# Shaping a nanobody against a Cardinium DUF721 protein

The target was a DUF721 domain-containing protein from Cardinium. Its site combined a largely hydrophobic helical face with a nearby helix end and loop bearing acidic side chains.

Target sequence: MNDLQHAKSLKELVDRFLETSPFQKQLTAAMVRTAWHKTMPKVVCNRTEKLYVHHNKIFLKITSAPLRHELKLNRDKILTALHAEMADTLLQDVVFL

Starting nanobody (VHH): QVQLQESGGGLVQPGGSLRLSCAASGFTFSDYLWSWVRQAPGEGREWVSTIRGKNGNTYYADSVKGRFTIARDNVKNTLYLLMDSLKSDDTAVYYCARTDPGTGRFEYWGQGTQVTVSS

Predicted starting complex, target first:
Amino acid sequence: MNDLQHAKSLKELVDRFLETSPFQKQLTAAMVRTAWHKTMPKVVCNRTEKLYVHHNKIFLKITSAPLRHELKLNRDKILTALHAEMADTLLQDVVFL
Amino acid sequence: QVQLQESGGGLVQPGGSLRLSCAASGFTFSDYLWSWVRQAPGEGREWVSTIRGKNGNTYYADSVKGRFTIARDNVKNTLYLLMDSLKSDDTAVYYCARTDPGTGRFEYWGQGTQVTVSS
Repeated sequence: MNDLQHAKSLKELVDRFLETSPFQKQLTAAMVRTAWHKTMPKVVCNRTEKLYVHHNKIFLKITSAPLRHELKLNRDKILTALHAEMADTLLQDVVFL
Repeated sequence: QVQLQESGGGLVQPGGSLRLSCAASGFTFSDYLWSWVRQAPGEGREWVSTIRGKNGNTYYADSVKGRFTIARDNVKNTLYLLMDSLKSDDTAVYYCARTDPGTGRFEYWGQGTQVTVSS
């Protein structure tokens, strides 16, 4: 990619690199983790091994199979609660791994 | 036109404190997320902290949690980062940015302020 060779100004170049995904991804993960811990009982939070965001979906690894099954049955309720907590952040779905 | 200007950087000893400020003009503070991002010499950029303008909810990177505090003053239209218990690893240029709450995109950036933690 030759964008750096054709950049018109330092500000334009810095803006382009500072807009790229690593820290946007870090922020989104922190917001989702905070919402998860705020909306879920402690027993669920304690059994959440992984939480990450990909393509506006939250992916959750729950270490207890009975708990994971129960959460899957209530996916729409959970998504509604997360939307209420995260109001102005785009979130499409919750996926239990 | 949106303008962001950071200030308050400087040289400080390990264990010390600094308060960074980011003056913002040209928009309503409560409609957006407001973030601090830092870049250490020779490294990529690292997200530090964000405050949600709408309700004041705060978010922190693990590396700064418990040591840094993000705050806002809606009257002065100013974003703050209070940094306590500073370590040499906190040495970086610190940038403030307006962040879109819907997409998480970092849209407007200040010019940065240098923080150096050295004995």

All structures and outcomes here were computed, and none was measured in an experiment. Numbering runs sequentially along each chain and follows no antibody scheme. Each step was made on the working design, meaning the best so far, and compared with it. Substitutions were carried forward only where stated.

## The CDR loops and the acidic edge

Step 1 combined D31N, R52N and T99I. Binder R52 had formed a salt bridge with target D88 and a hydrogen bond with target T89. Binder T99 had grazed target L27, and binder D31 had no stable contact.

Predicted binding was about unchanged, so the starting design stayed. Binder N52 only brushed target M86 and A87, while binder N57 and Y59 gained hydrogen bonds to the backbone of target E85. These may have offset the contacts lost at target D88.

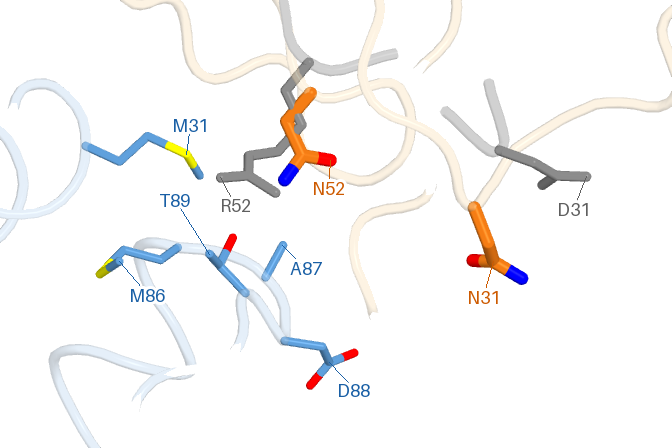
R52N and D31N near target M31 and M86 to T89, with old side chains gray, new ones orange and target residues blue. Only one of the repeated predictions is pictured each time, with dashes for its possible hydrogen bonds; a bond that most other predictions lack is treated as absent in the text.

Step 2 paired T99I with F106K. Binder F106 had rested against target F23, Q24 and L27, the last also grazed by binder T99. The predicted verdict was unfavorable, and no reliable pose emerged. Lysine probably replaced the aromatic packing poorly in this arrangement, though it was not tested alone.

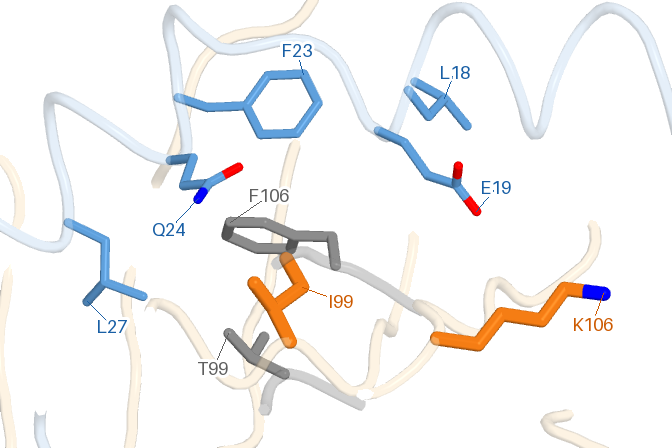
F106K and T99I laid onto the earlier pose, near target F23, Q24 and L27.

Step 3 made S35I and P101N. Binder S35 had skimmed target L27, and binder P101 had leaned on target D88. The variant was expected to bind far less strongly. It could not be placed with confidence, so contacts could not explain the loss.

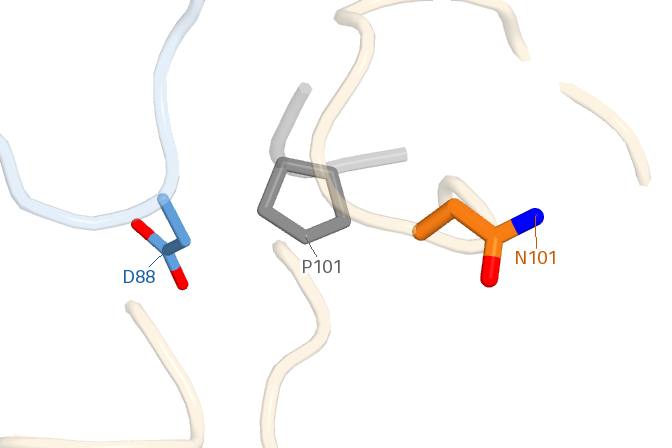
P101N laid onto the earlier pose, beside target D88.

Step 4 combined D31N, R52N and P101L. Binder R52 and P101 had both engaged target D88, while binder D31 had no steady partner. Predicted engagement improved, and this became the working design.

Binder N52 now hydrogen-bonded to the backbone of target M86, and binder N55 and N57 to that of target E85. Binder L101 kept the packing on target D88. Asparagine amides suit the exposed backbone at a helix end, which may have helped. However, step 1 had shared D31N and R52N without a gain, so the accompanying changes seemed to matter.

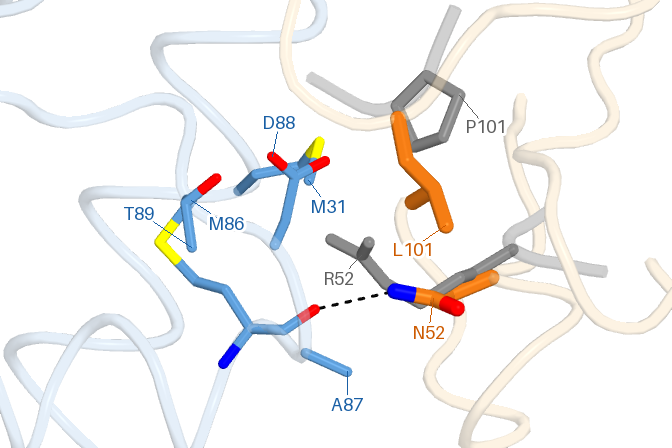
R52N and P101L near target M31 and M86 to T89.

## CDR3 and its neighboring loops

Step 5 paired F29D with T99I. Binder F29 had no lasting contact, and binder T99 still grazed target L27. Predicted binding was reduced. The pose shifted, binder I99 found no steady partner, and binder L101 and G102 let go of target D88, a plausible source of the loss.

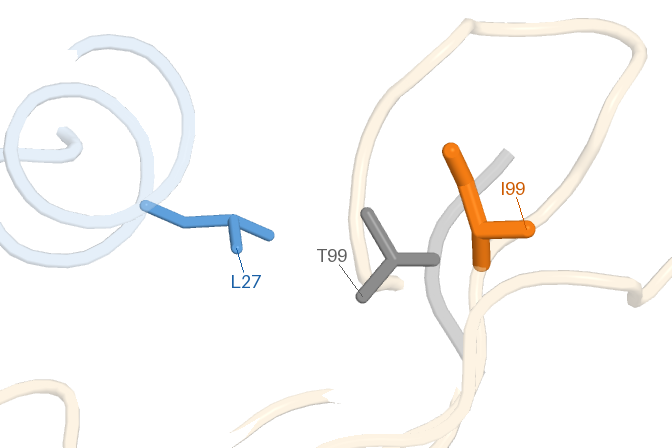
T99I beside target L27.

Step 6 made N57S and R105Y. Binder N57 had hydrogen-bonded to target E85, including its backbone, and binder R105 had brushed target Q24. The computed verdict was unfavorable. Binder Y105 packed against target Q24, but binder S57 barely reached target K38 and E85, and packing was lost at target F23, A87 and D88. Serine was probably too short to maintain the hydrogen bonds.

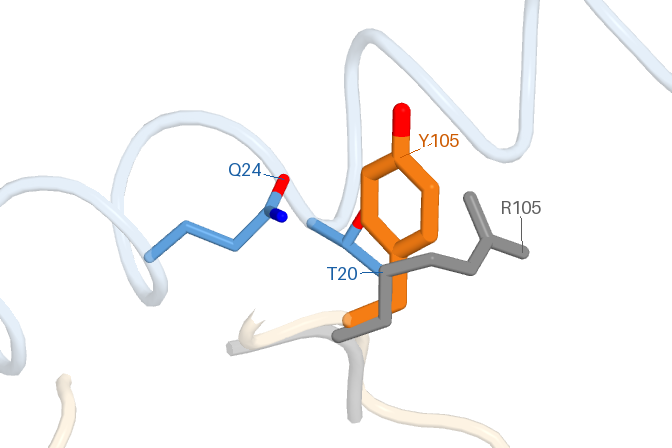
R105Y near target T20 and Q24.

Step 7 tried L101P and T103N. Binder L101 had lain against target D88, with binder T103 just reaching target L90. The variant was expected to bind less strongly. Binder N103 made a backbone hydrogen bond to target Q24, but binder P101 only skimmed the target loop, and binder G102 and G104 lost their backbone bonds. The pair may have reshaped CDR3.

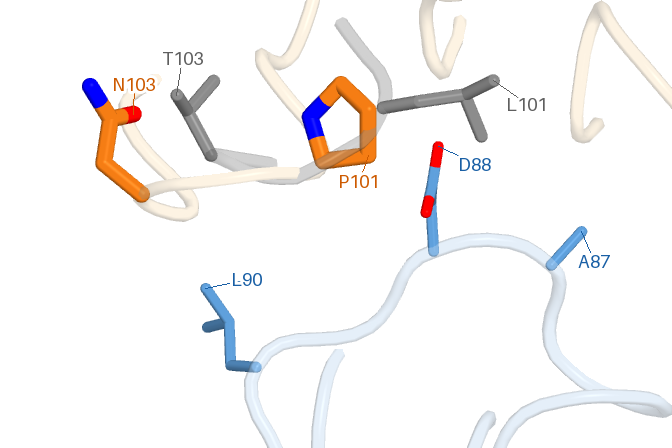
L101P and T103N near target A87, D88 and L90.

Step 8 replaced the same residues through L101G and T103N. Predicted engagement fell. Binder G101 hardly touched target D88, binder N103 had no steady partner, and binder G104 lost its bond to target Q24. Losing leucine's packing could explain both this step and the previous one, but so could the shared T103N.

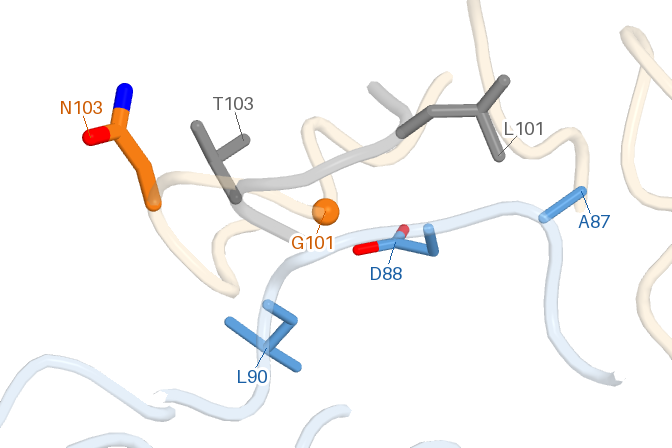
L101G and T103N near target A87, D88 and L90.

Step 9 made N55I and N57H. Both binder asparagines had bonded to the backbone of target E85, and binder N55 had also packed against target A87. Predicted binding was greatly reduced.

Binder I55 kept the packing but lost the hydrogen bond, which its side chain cannot make, while binder H57 retained a bond to the target backbone. CDR3 also lost bonds to target D88 and Q24, suggesting that the disturbance spread beyond CDR2.

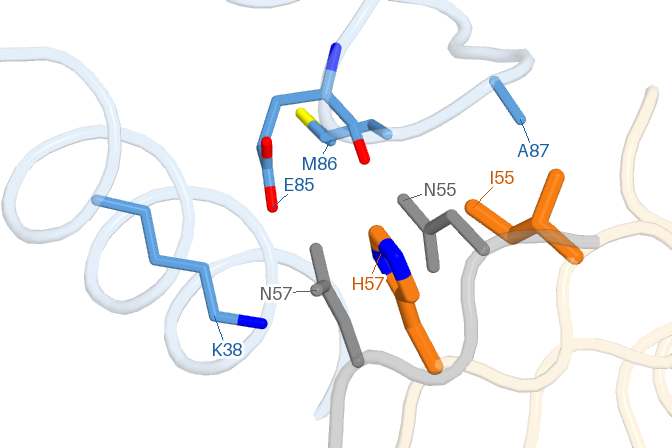
N55I and N57H near target K38, E85, M86 and A87.

## The helical face around target F23

Step 10 paired G102N with F106R. The backbone of binder G102 had bonded to target D88, and binder F106 had covered target F23, Q24 and L27. The predicted verdict was strongly unfavorable. In a shifted pose, binder N102 had no stable contact and binder R106 packed only against target F23. Loosening both parts of the site together probably accounted for the drop.

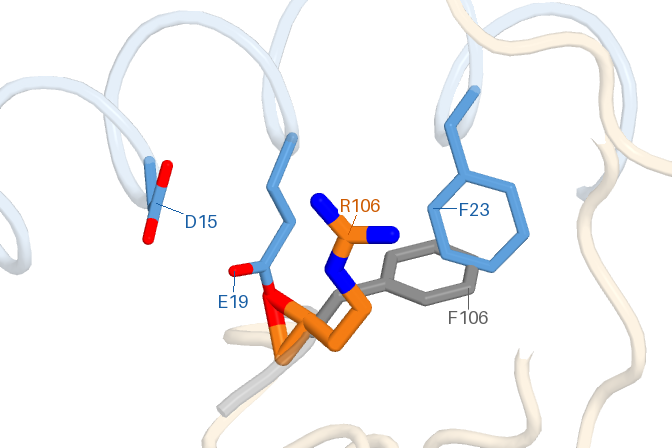
F106R near target D15, E19 and F23, with the old binder laid onto the new pose.

Step 11 made T99I and T103G, replacing binder threonines that had lightly touched target L27 and L90, respectively. The variant was expected to bind more strongly and became the working design.

The pose shifted, and binder I99 packed against target F23 as binder F106 and R45 left it. Binder R105 now formed a salt bridge with target D88 and lay against target Q24 and L90. T99I had brought no gain in earlier combinations, so glycine's flexibility may have let CDR3 rearrange to use the hydrophobic isoleucine.

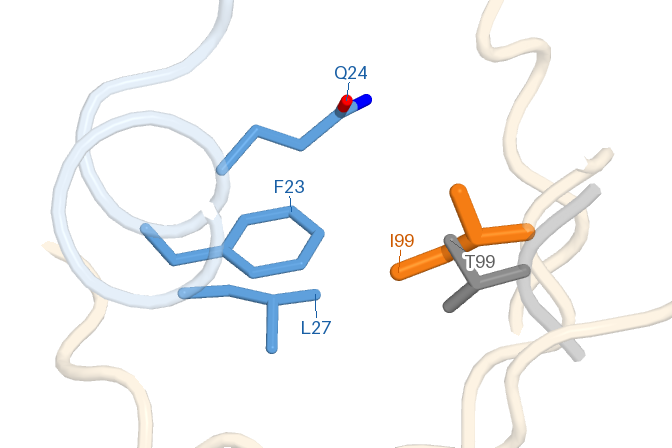
T99I near target F23, Q24 and L27.

Step 12 tried Y59Q and L101M. Binder Y59 had rested on target M31 and T34, and binder L101 on target D88. Predicted engagement fell sharply, with no dependable pose. The more flexible replacements may have packed less well, though neither could be blamed alone.

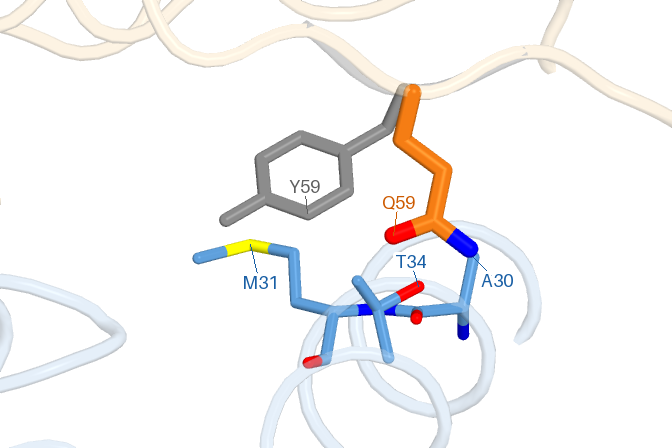
Y59Q laid onto the earlier pose, near target A30, M31 and T34.

Step 13 combined F29D and F106K. Neither binder phenylalanine had a steady target contact in the working design. Predicted binding improved, and both substitutions were carried forward.

Neither new residue held a contact either. Binder I99 gained packing on target Q24 as binder R105 lost it, and binder G102 lost its bond to target D88, so the contacts did not explain the gain. Unlike in step 2, binder F106 had already left the hydrophobic patch, which may have made lysine tolerable.

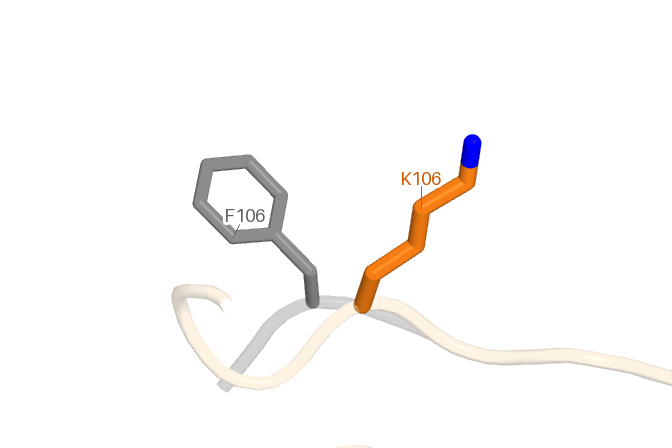
F106K, with no target residue close enough to be drawn.

Step 14 made N55Y and I99L. Binder N55 had engaged target E85 and A87, while binder I99 had sat against target F23 and Q24. The computed verdict was strongly unfavorable, and the pose was uncertain. Tyrosine may have crowded the helix end, or leucine's different branching may have fitted poorly.

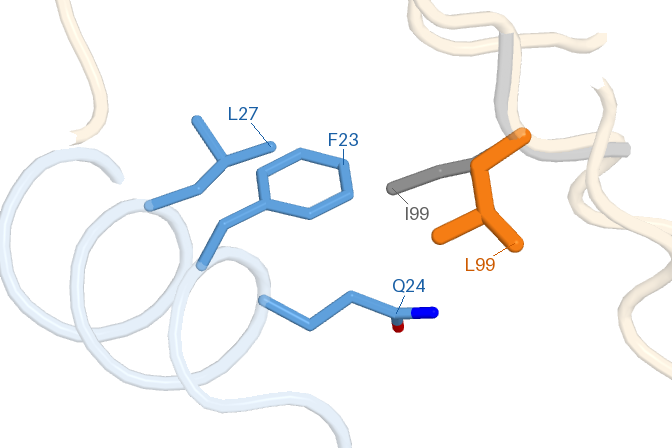
I99L laid onto the earlier pose, near target F23, Q24 and L27.

## Contacts spanning helix and loop

Step 15 combined S35M, R105T and E107P. Binder S35 and E107 had packed against target F23, with the glutamate also hydrogen-bonding to target Q24. Binder R105 had held target D88 and L90.

The variant was expected to bind far less strongly, and no trustworthy pose was found. Losing the salt bridge, constraining CDR3 with proline and adding bulk at binder position 35, as in step 3, were all possible causes.

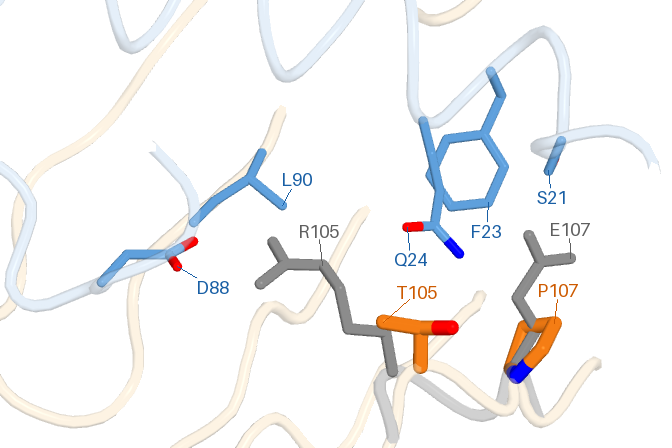
E107P and R105T laid onto the earlier pose, near target F23, Q24, D88 and L90.

Step 16 tried N55T and I99V, changing the binder asparagine at target E85 and A87 and the isoleucine at target F23 and Q24. Predicted engagement was reduced. Binder V99 kept the same packing partners, whereas binder T55 lost the hydrogen bond and only brushed the target. That made N55T the likelier cause.

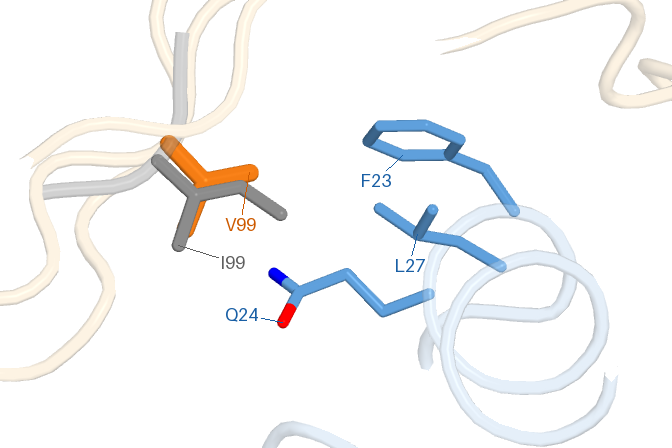
I99V near target F23, Q24 and L27.

Step 17 paired D29V with L101P. Binder D29 had no stable contact, and binder L101 still leaned on target D88. Predicted binding was greatly reduced. Neither new residue held a contact, and binder I99 left target Q24. As in step 7, proline may have lacked the reach or backbone freedom of leucine.

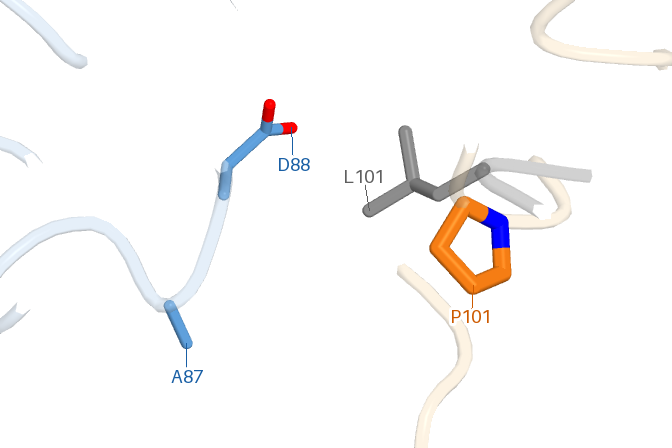
L101P near target A87 and D88.

Step 18 made T50E and Y59G. Binder T50 had packed against target L27, and binder Y59 against target M31 and T34. The predicted verdict was strongly unfavorable, with no reliable placement. A charge beside the target leucine and the removal of an aromatic ring could each have weakened the hydrophobic interface.

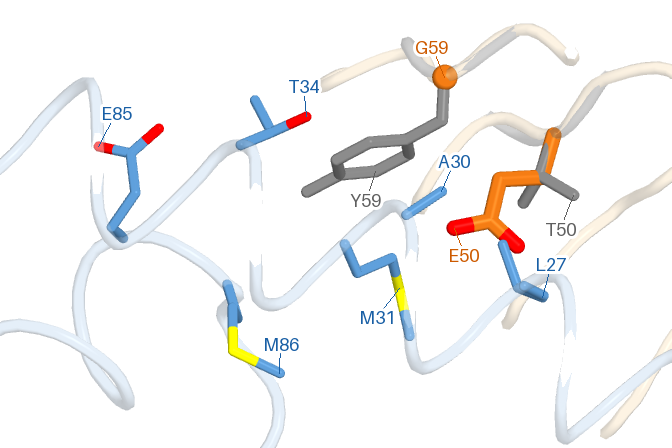
Y59G and T50E laid onto the earlier pose, near target L27, A30, M31 and T34.

## The whole interface

The best design came from step 13 and was predicted to bind far better than the start. It carried F29D, D31N, R52N, T99I, P101L, T103G and F106K.

Final sequence: QVQLQESGGGLVQPGGSLRLSCAASGFTDSNYLWSWVRQAPGEGREWVSTINGKNGNTYYADSVKGRFTIARDNVKNTLYLLMDSLKSDDTAVYYCARIDLGGGRKEYWGQGTQVTVSS

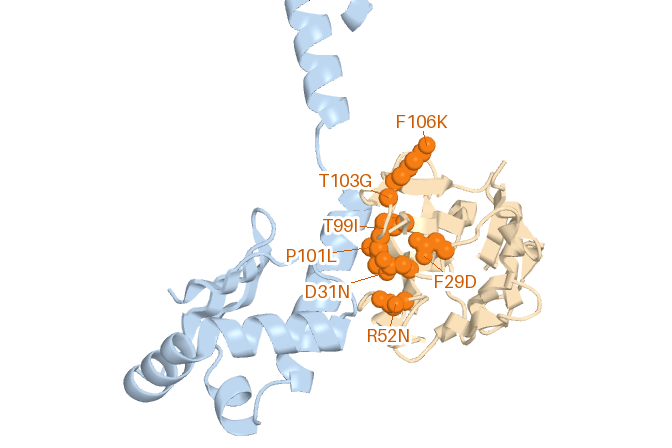
The final complex, with the target pale blue, the binder pale orange and side chains that differ from the start as orange spheres.

On the helical face, the predictions favored close, largely hydrophobic packing. Binder S35, V37, W47, A97, I99 and W109 surrounded target F23, and binder E107 added packing and a hydrogen bond to target Q24. Binder T50, L33 and Y59 continued the cover over target L27, M31 and T34. Several of these positions were never varied, so their roles rested on the modelled structure alone.

At the acidic edge, the predictions favored small amides at binder positions 52, 55 and 57, bonding to the backbone of target E85 and M86. They also favored binder L101 and R105 against target D88, with a flexible glycine at binder position 103.

The predictions disfavored combinations that enlarged binder S35, charged binder T50, removed the ring of binder Y59, or replaced binder N55, N57 or L101. A charge at binder position 106 was tolerated only after its phenylalanine had left the helical face. Because substitutions always came in groups, each preference was tied to its neighbors and the pose.